# Mutating a minibinder against a Flavobacterium leucine-rich repeat protein

The target is a leucine-rich repeat protein from Flavobacterium.

Target sequence: MGLRKTIFGRQKVKSNTFIGGVASTLNTPALIASKLGLNASQIKNFTVVGNDIHFSINVSYQIPSNAFNGNNNITYYNDSEGYVNSIGTRSFYSCISITSVKFDNATSIFDSAFYNCTSITSYSFPKVTTIDSHIYILHKEHLEAIPPYCSIAH

Starting minibinder sequence: DEKGKRLVEFELDHVDFDIKNFKKAGNNKEALKYLKDLKKQLKKMEKEGAPYKDVKKVALKYQEKIAKFRKQQ

Backbone model:
Amino acid sequence: MGLRKTIFGRQKVKSNTFIGGVASTLNTPALIASKLGLNASQIKNFTVVGNDIHFSINVSYQIPSNAFNGNNNITYYNDSEGYVNSIGTRSFYSCISITSVKFDNATSIFDSAFYNCTSITSYSFPKVTTIDSHIYILHKEHLEAIPPYCSIAH
Amino acid sequence: DEKGKRLVEFELDHVDFDIKNFKKAGNNKEALKYLKDLKKQLKKMEKEGAPYKDVKKVALKYQEKIAKFRKQQ
């Protein structure tokens, strides 16, 4: 009747945050919580999957300034359920391996958050209404749809 | 032009930030020399009012070089 749906539904609710490539250095709730300016107790259902980490969080948070500055290993950050409300200054500065970012509820991207993310091929910021003059994703010419030097505030 | 000036100001800020980063992350002397020379080049371009197209070429090369230096770490 509906028993299999119930079982699958419960299994489906485990993770809402997926970060690629960081498991070698951010492989505990405490380590990723420290990066995100959070307490380890706020990181639920933490799981290492290959080189990636998956976890759940149920509080809104800002990705802190400089959080992944110069992190050569991070390959993606997916927050499609929208717990990230803003993306801090230089938070992904020179993340040279990151290929995709998805922040479905973020309303602000602060100064140079994605500067020198030379591998980005996919991004999603559907609710960003505050584009500071300093949002800057400069990468291969195929991503010219991202305004790399678009500055509204000058 | 105005876009060129704004891009120079933007990139100078990033060069200063990268100098700090490389000093903290093992003091990569080759990267630091490159960044200091680039800072001089960008300041000259700002004074001379270099057009956006020329500043953009320098900025793209800078990003490529920094990515290479970071891979060496």

All structures and binding outcomes here are computed predictions, not experimental measurements.

## Step 1: p.Asp13Lys and p.Asp18Met

Together, p.Asp13Lys and p.Asp18Met are predicted to weaken binding relative to the template, the best design so far. On the binder's first helix, Asp13 forms a salt bridge with target Arg90, while Asp18 hydrogen-bonds to and rests against target Tyr93. The variant cannot be placed reliably on the target. Lysine may repel Arg90, and methionine is a poor hydrogen-bond partner, so either could be responsible.

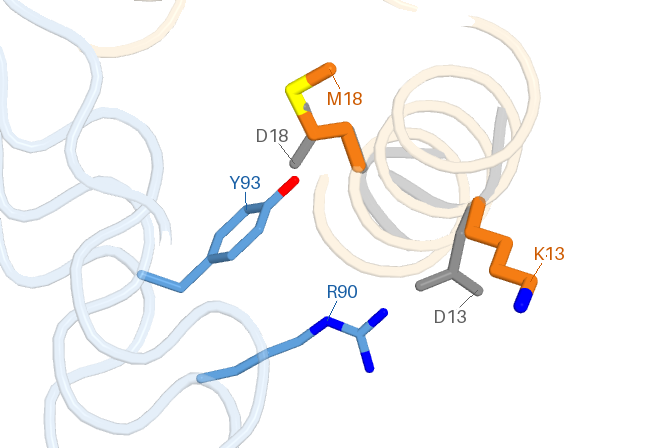
Mutations p.Asp13Lys and p.Asp18Met, overlaid on the template's pose, with old side chains gray, new ones orange and target Arg90 and Tyr93 blue. The close-ups each come from a single predicted structure, whose polar contacts are dashed; the description keeps to bonds found in a majority of the models.

## Step 2: p.Gln63Phe

The predicted effect of p.Gln63Phe is negative. Gln63, on the third helix, hydrogen-bonds to target Tyr115 and lies against Tyr115, Asn116 and Leu138. With phenylalanine, no dependable binding pose emerges, which suggests that a bulky nonpolar ring cannot stand in for the amide.

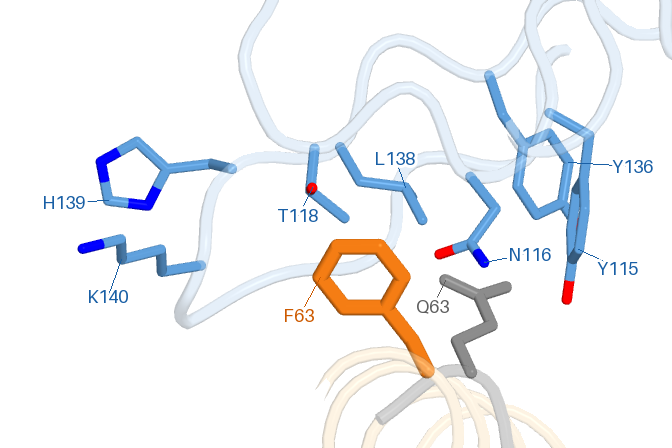
Mutation p.Gln63Phe near target Tyr115, Asn116 and Leu138.

## Step 3: p.Lys36Tyr

With p.Lys36Tyr, computed binding is essentially unchanged. Neither side chain at this second-helix position makes lasting contact with the target, and the template keeps its lysine.

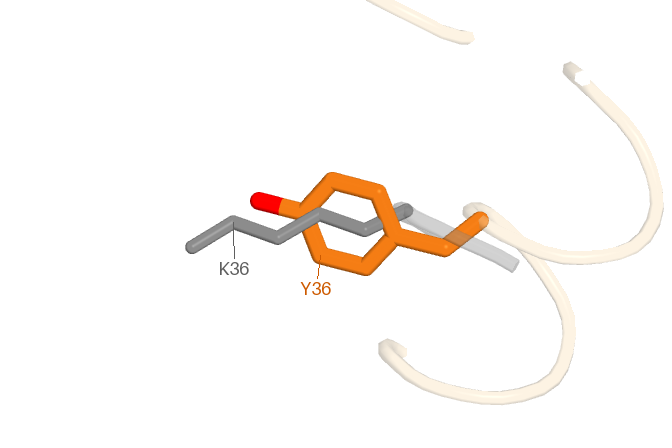
Mutation p.Lys36Tyr, with no target residue near enough to draw.

## Step 4: p.Asn21Phe, p.Ala59Gly and p.Lys71Phe

Combining p.Asn21Phe, p.Ala59Gly and p.Lys71Phe is expected to hurt binding. In the template, first-helix Asn21 hydrogen-bonds to target Asn69. On the third helix, Lys71 leans on target Ile96, and Ala59 has no regular partner. The variant's placement is uncertain. Phenylalanine cannot keep the bond to Asn69 and glycine may loosen the helix, but the causes cannot be separated.

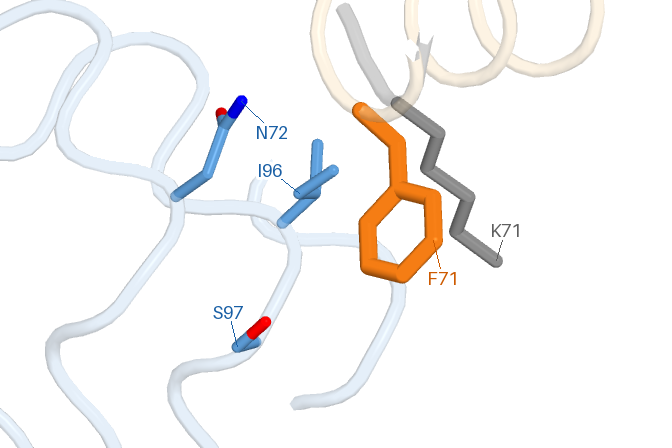
Mutation p.Lys71Phe, overlaid on the template's pose, near target Asn72, Ile96 and Ser97.

## Step 5: p.Asp18Trp

On its own, p.Asp18Trp is predicted to diminish binding. The small carboxylate that hydrogen-bonds to target Tyr93 gives way to a large indole, and the model no longer settles on a pose. Despite the aromatic neighbor, this position appears to suit a compact hydrogen-bond acceptor better than another ring.

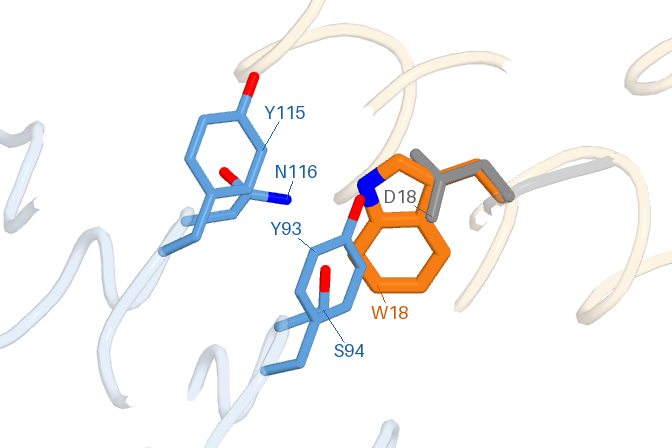
Mutation p.Asp18Trp, overlaid on the template's pose, beside target Tyr93, Ser94 and Tyr115.

## Step 6: p.His14Phe and p.Phe17Tyr

When p.His14Phe accompanies p.Phe17Tyr, computed binding goes down. First-helix His14 touches target Tyr93 and Tyr115, hydrogen-bonds to Ser112 and has a backbone-mediated bond with Tyr93. One turn along, Phe17 sits against target Asn69, Arg90 and Tyr93. Both replacements are aromatic, yet the complex is poorly defined. Losing the imidazole's polar atoms could explain this, as could crowding by the added hydroxyl.

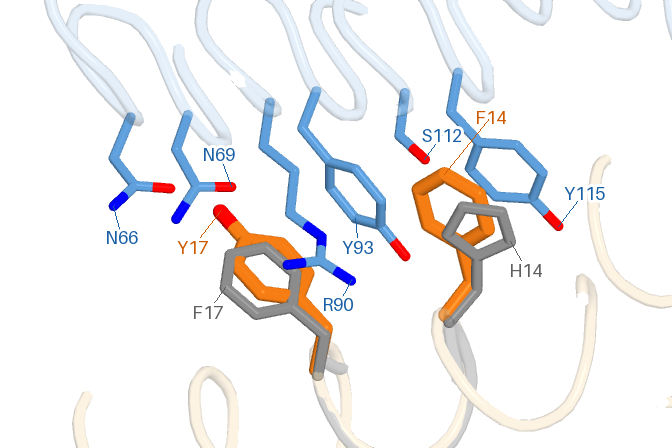
Mutations p.His14Phe and p.Phe17Tyr, overlaid on the template's pose, among target Asn69, Arg90, Tyr93, Ser112 and Tyr115.

## Step 7: p.Ala67Asp

Mutation p.Ala67Asp has a negative predicted effect. Ala67, on the third helix, only grazes target Ile96, Asn116 and Thr118, but aspartate leaves the binder without a reliable pose. The space may be too tight or too shielded from water for a charged group.

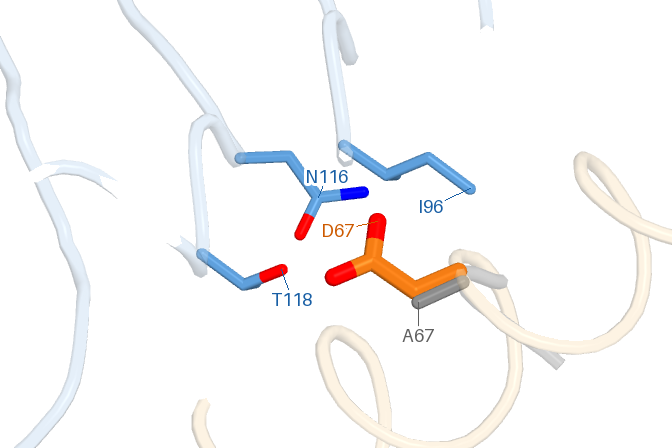
Mutation p.Ala67Asp, overlaid on the template's pose, facing target Ile96, Asn116 and Thr118.

## Step 8: p.Glu11Arg and p.Leu60Met

The pair p.Glu11Arg and p.Leu60Met is predicted to weaken binding. First-helix Glu11 hydrogen-bonds to and lies along target Tyr115, while third-helix Leu60 meets target Leu138. The variant has no trustworthy pose. Exchanging an acceptor for a positively charged donor is the more drastic change, though methionine may also contribute.

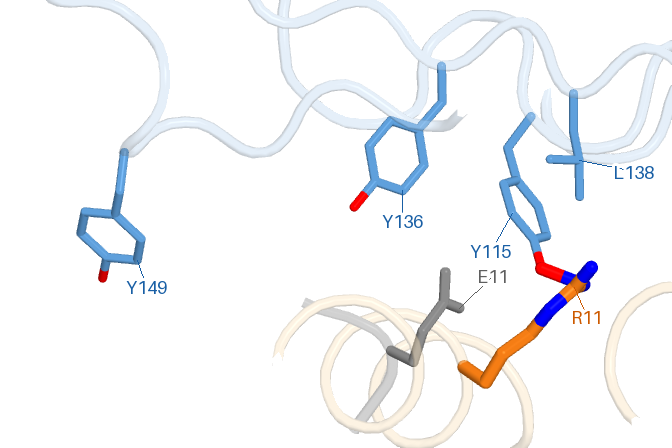
Mutation p.Glu11Arg near target Tyr115, Tyr136 and Leu138.

## Step 9: p.Leu7Glu and p.Phe10Ile

Introducing p.Leu7Glu with p.Phe10Ile is expected to hurt binding. Early in the first helix, Leu7 contacts target Tyr149, and Phe10 nestles among target Tyr115, His134 and Tyr136. The variant's position is unresolved. These target rings plausibly favor broad nonpolar surfaces, which one mutation replaces with a charge and the other shrinks.

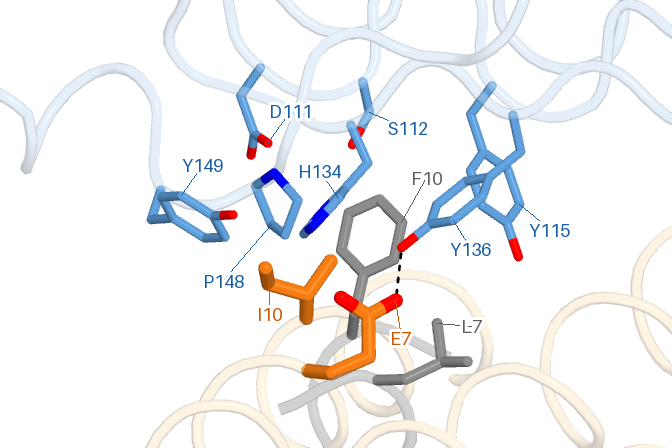
Mutations p.Leu7Glu and p.Phe10Ile near target Tyr115, His134, Tyr136 and Tyr149.

## Step 10: p.Glu11Arg and p.Gln63Val

Computed binding goes down with p.Glu11Arg and p.Gln63Val. Glu11 and Gln63 both hydrogen-bond to target Tyr115, from different helices, and without them no convincing pose is found. This fits a need for suitable polar partners around that tyrosine, although neither mutation is tested alone.

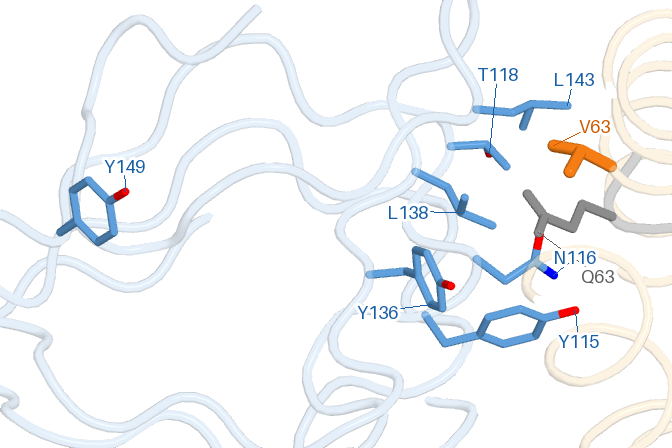
Mutation p.Gln63Val near target Tyr115, Asn116 and Leu138.

## Step 11: p.Arg70Tyr

Mutation p.Arg70Tyr is predicted to strengthen binding. Near the end of the third helix, Arg70 lies on target Ser94 and Ile96 and has a backbone-mediated hydrogen bond with Asn72. Tyrosine preserves these contacts and also covers target Gly70, although binder Gln63 loosens its contact with Asn116. A flat, rigid ring probably fits this uncharged loop surface better than a flexible cation. The variant becomes the template.

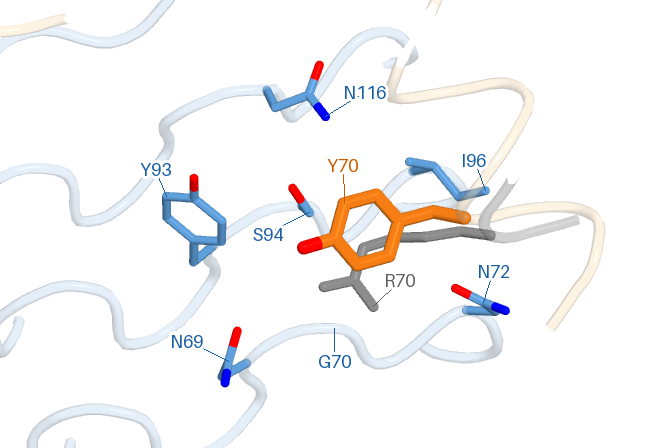
Mutation p.Arg70Tyr among target Gly70, Asn72, Ser94 and Ile96.

## Step 12: p.Asn21Lys and p.Tyr52Leu

Against the new template, the predicted effect of p.Asn21Lys with p.Tyr52Leu is negative. Like asparagine, Lys21 hydrogen-bonds to target Asn69, and it also reaches that residue's backbone. Third-helix position 52 has no lasting target contact either way. Elsewhere, binder Lys56 gains a salt bridge with target Glu144, and binder Tyr70 trades target Ile96 for Tyr93. That shift might be costly, but the contacts offer no clear explanation.

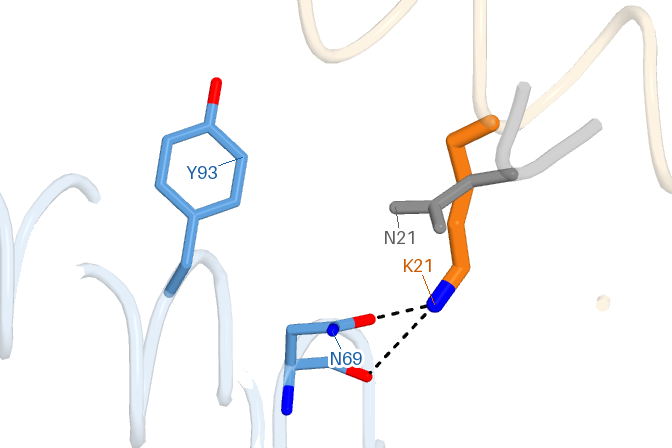
Mutation p.Asn21Lys beside target Asn69 and Tyr93.

## Step 13: p.Asp18Asn, p.Tyr52Glu and p.Lys71Phe

Jointly, p.Asp18Asn, p.Tyr52Glu and p.Lys71Phe are predicted to diminish binding greatly. They alter the binder's contacts with target Tyr93 (Asp18) and Ile96 (Lys71), plus a position without a partner, and the pose becomes indeterminate. Asparagine retains aspartate's size but not its charge, so the carboxylate itself may matter, though the other mutations confound that reading.

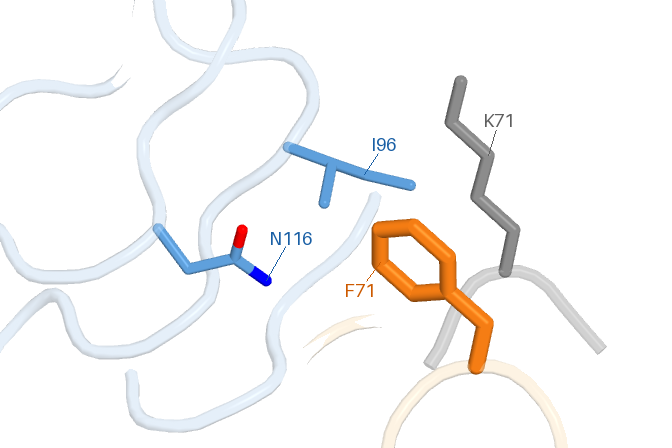
Mutation p.Lys71Phe near target Ile96 and Asn116.

## Step 14: p.Glu11Ala, p.Asp18Asn and p.Ala67Arg

With p.Glu11Ala, p.Asp18Asn and p.Ala67Arg, computed binding goes down sharply. Alanine cannot maintain Glu11's hydrogen bond to target Tyr115, asparagine neutralizes the partner of target Tyr93, and arginine adds bulk where Ala67 just brushes target Ile96, Asn116 and Thr118. No reliable complex results, and any of these changes could be the cause.

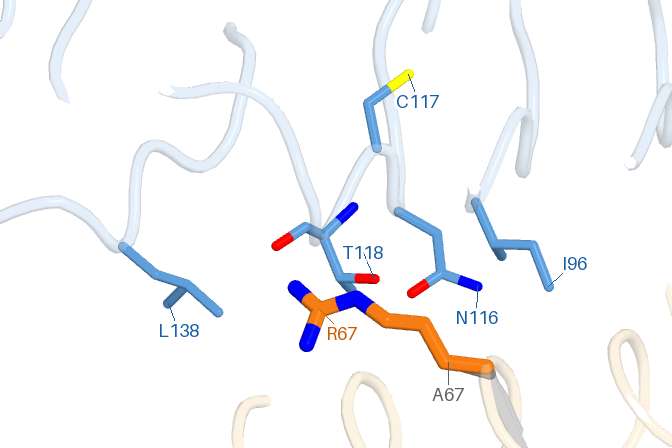
Mutation p.Ala67Arg, overlaid on the template's pose, near target Ile96, Asn116 and Thr118.

## Step 15: p.Tyr52Arg, p.Gln63Asn and p.Glu64Arg

The third-helix mutations p.Tyr52Arg, p.Gln63Asn and p.Glu64Arg are together predicted to boost binding. In this template Gln63 only skims target Tyr115 and Asn116. Asn63 hydrogen-bonds to Tyr115 and settles against Asn116, with a backbone-mediated bond as well. Arg64 lightly touches target Glu141, where Glu64 had no partner, while position 52 still has none. A better-fitting amide and complementary charge are plausible explanations, but neither is isolated. All three mutations enter the template.

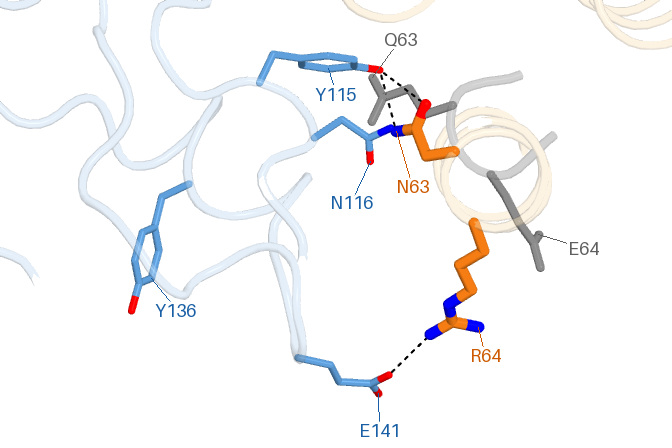
Mutations p.Gln63Asn and p.Glu64Arg near target Tyr115, Asn116 and Glu141.

## Step 16: p.Arg52Asn and p.Tyr62Gly

Adding p.Arg52Asn and p.Tyr62Gly is expected to help binding. Neither third-helix position holds a target contact before or after; Tyr62 touches target Tyr115 in the starting design but no longer does in this template. The contacts therefore leave the gain unexplained. Both mutations are carried forward.

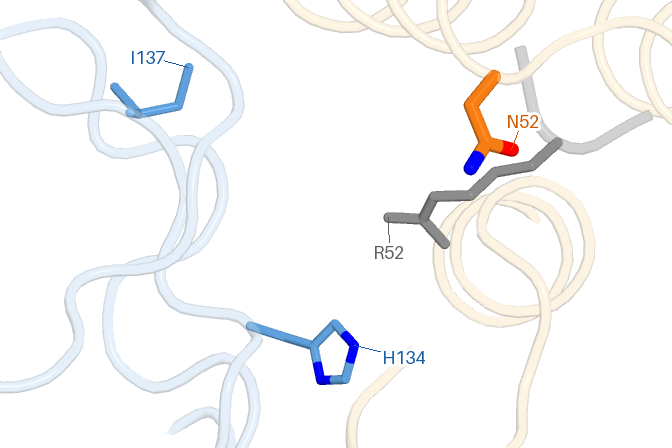
Mutation p.Arg52Asn, with target His134 and Ile137.

## Step 17: p.Phe17Lys

The predicted effect of p.Phe17Lys is strongly negative. Phe17 spreads across target Asn69, Arg90 and Tyr93, whereas the lysine variant cannot be positioned with confidence. Lysine probably both forfeits the ring's packing surface and brings a like charge close to Arg90.

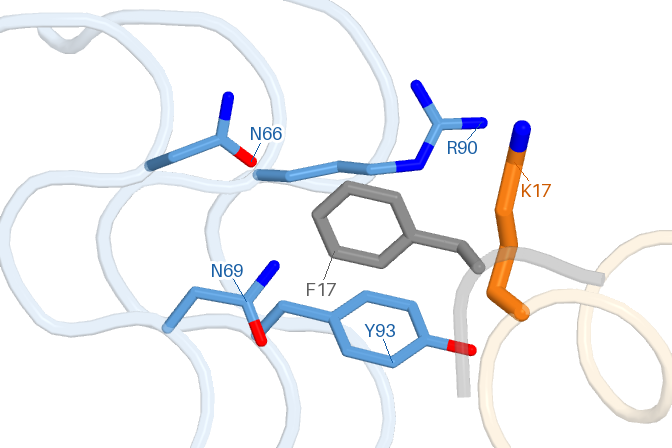
Mutation p.Phe17Lys facing target Asn69, Arg90 and Tyr93.

## Step 18: p.His14Ile and p.Lys71Val

Pairing p.His14Ile with p.Lys71Val is predicted to weaken binding substantially. His14 fits among target Tyr93, Ser112 and Tyr115, with hydrogen bonds to Ser112 and, through backbone, Tyr93; Lys71 rests on target Ile96. The variant lacks a credible pose. As in step 6, losing the polar imidazole is a likely contributor, but the effect of valine cannot be excluded.

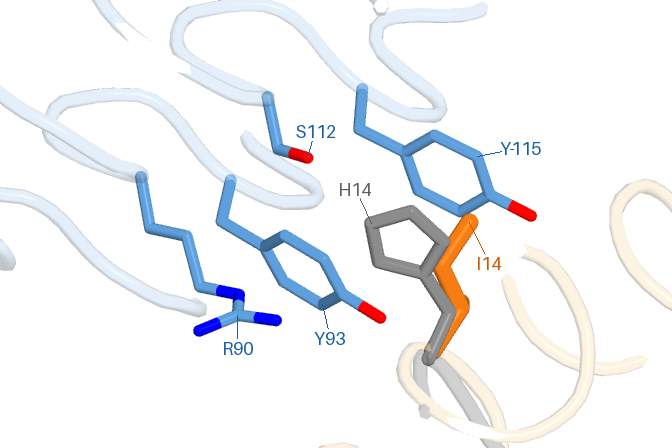
Mutation p.His14Ile, overlaid on the template's pose, among target Tyr93, Ser112 and Tyr115.

## The resulting design

The best design is the template from step 16, which differs from the start by p.Tyr52Asn, p.Tyr62Gly, p.Gln63Asn, p.Glu64Arg and p.Arg70Tyr. It is predicted to bind far better than the starting design, and its interface is modelled with confidence.

Final sequence: DEKGKRLVEFELDHVDFDIKNFKKAGNNKEALKYLKDLKKQLKKMEKEGAPNKDVKKVALKGNRKIAKFYKQQ

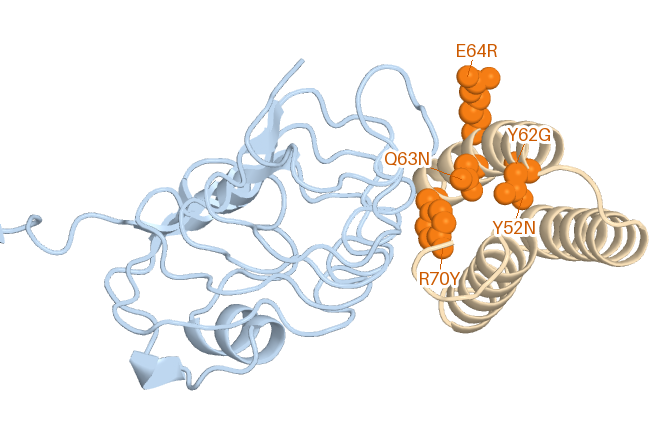
The final complex, with the target pale blue, the binder pale orange and side chains that differ from the start as orange spheres.

## What the target wants from a binder

The predictions favor a binder whose first and third helices cover the target's loops around Tyr93, Tyr115 and Ile96. On the first helix, they favor phenylalanine at position 17, against target Asn69, Arg90 and Tyr93, and aspartate at 18, bonded to Tyr93. They also support keeping the aromatic Phe10 against target Tyr115, His134 and Tyr136, along with the hydrogen-bonding Glu11, His14 and Asn21, which meet target Tyr115, Ser112 and Asn69 respectively. Those four positions change only in combinations, so their individual importance is less certain.

On the third helix, the clearest preference is for tyrosine over arginine at position 70, covering target Gly70, Ser94 and Ile96. Position 63 appears to suit an amide facing target Tyr115 and Asn116, and position 67 a small, uncharged residue. Binder Leu60 and Lys71 complete the modelled interface, against target Leu143 and Ile96 respectively.

The single mutations argue against lysine at binder position 17, tryptophan at 18, phenylalanine at 63 and aspartate at 67. More tentatively, the predictions disfavor removing the binder's polar partners for target Tyr93, Ser112 and Tyr115, even to add nonpolar surface.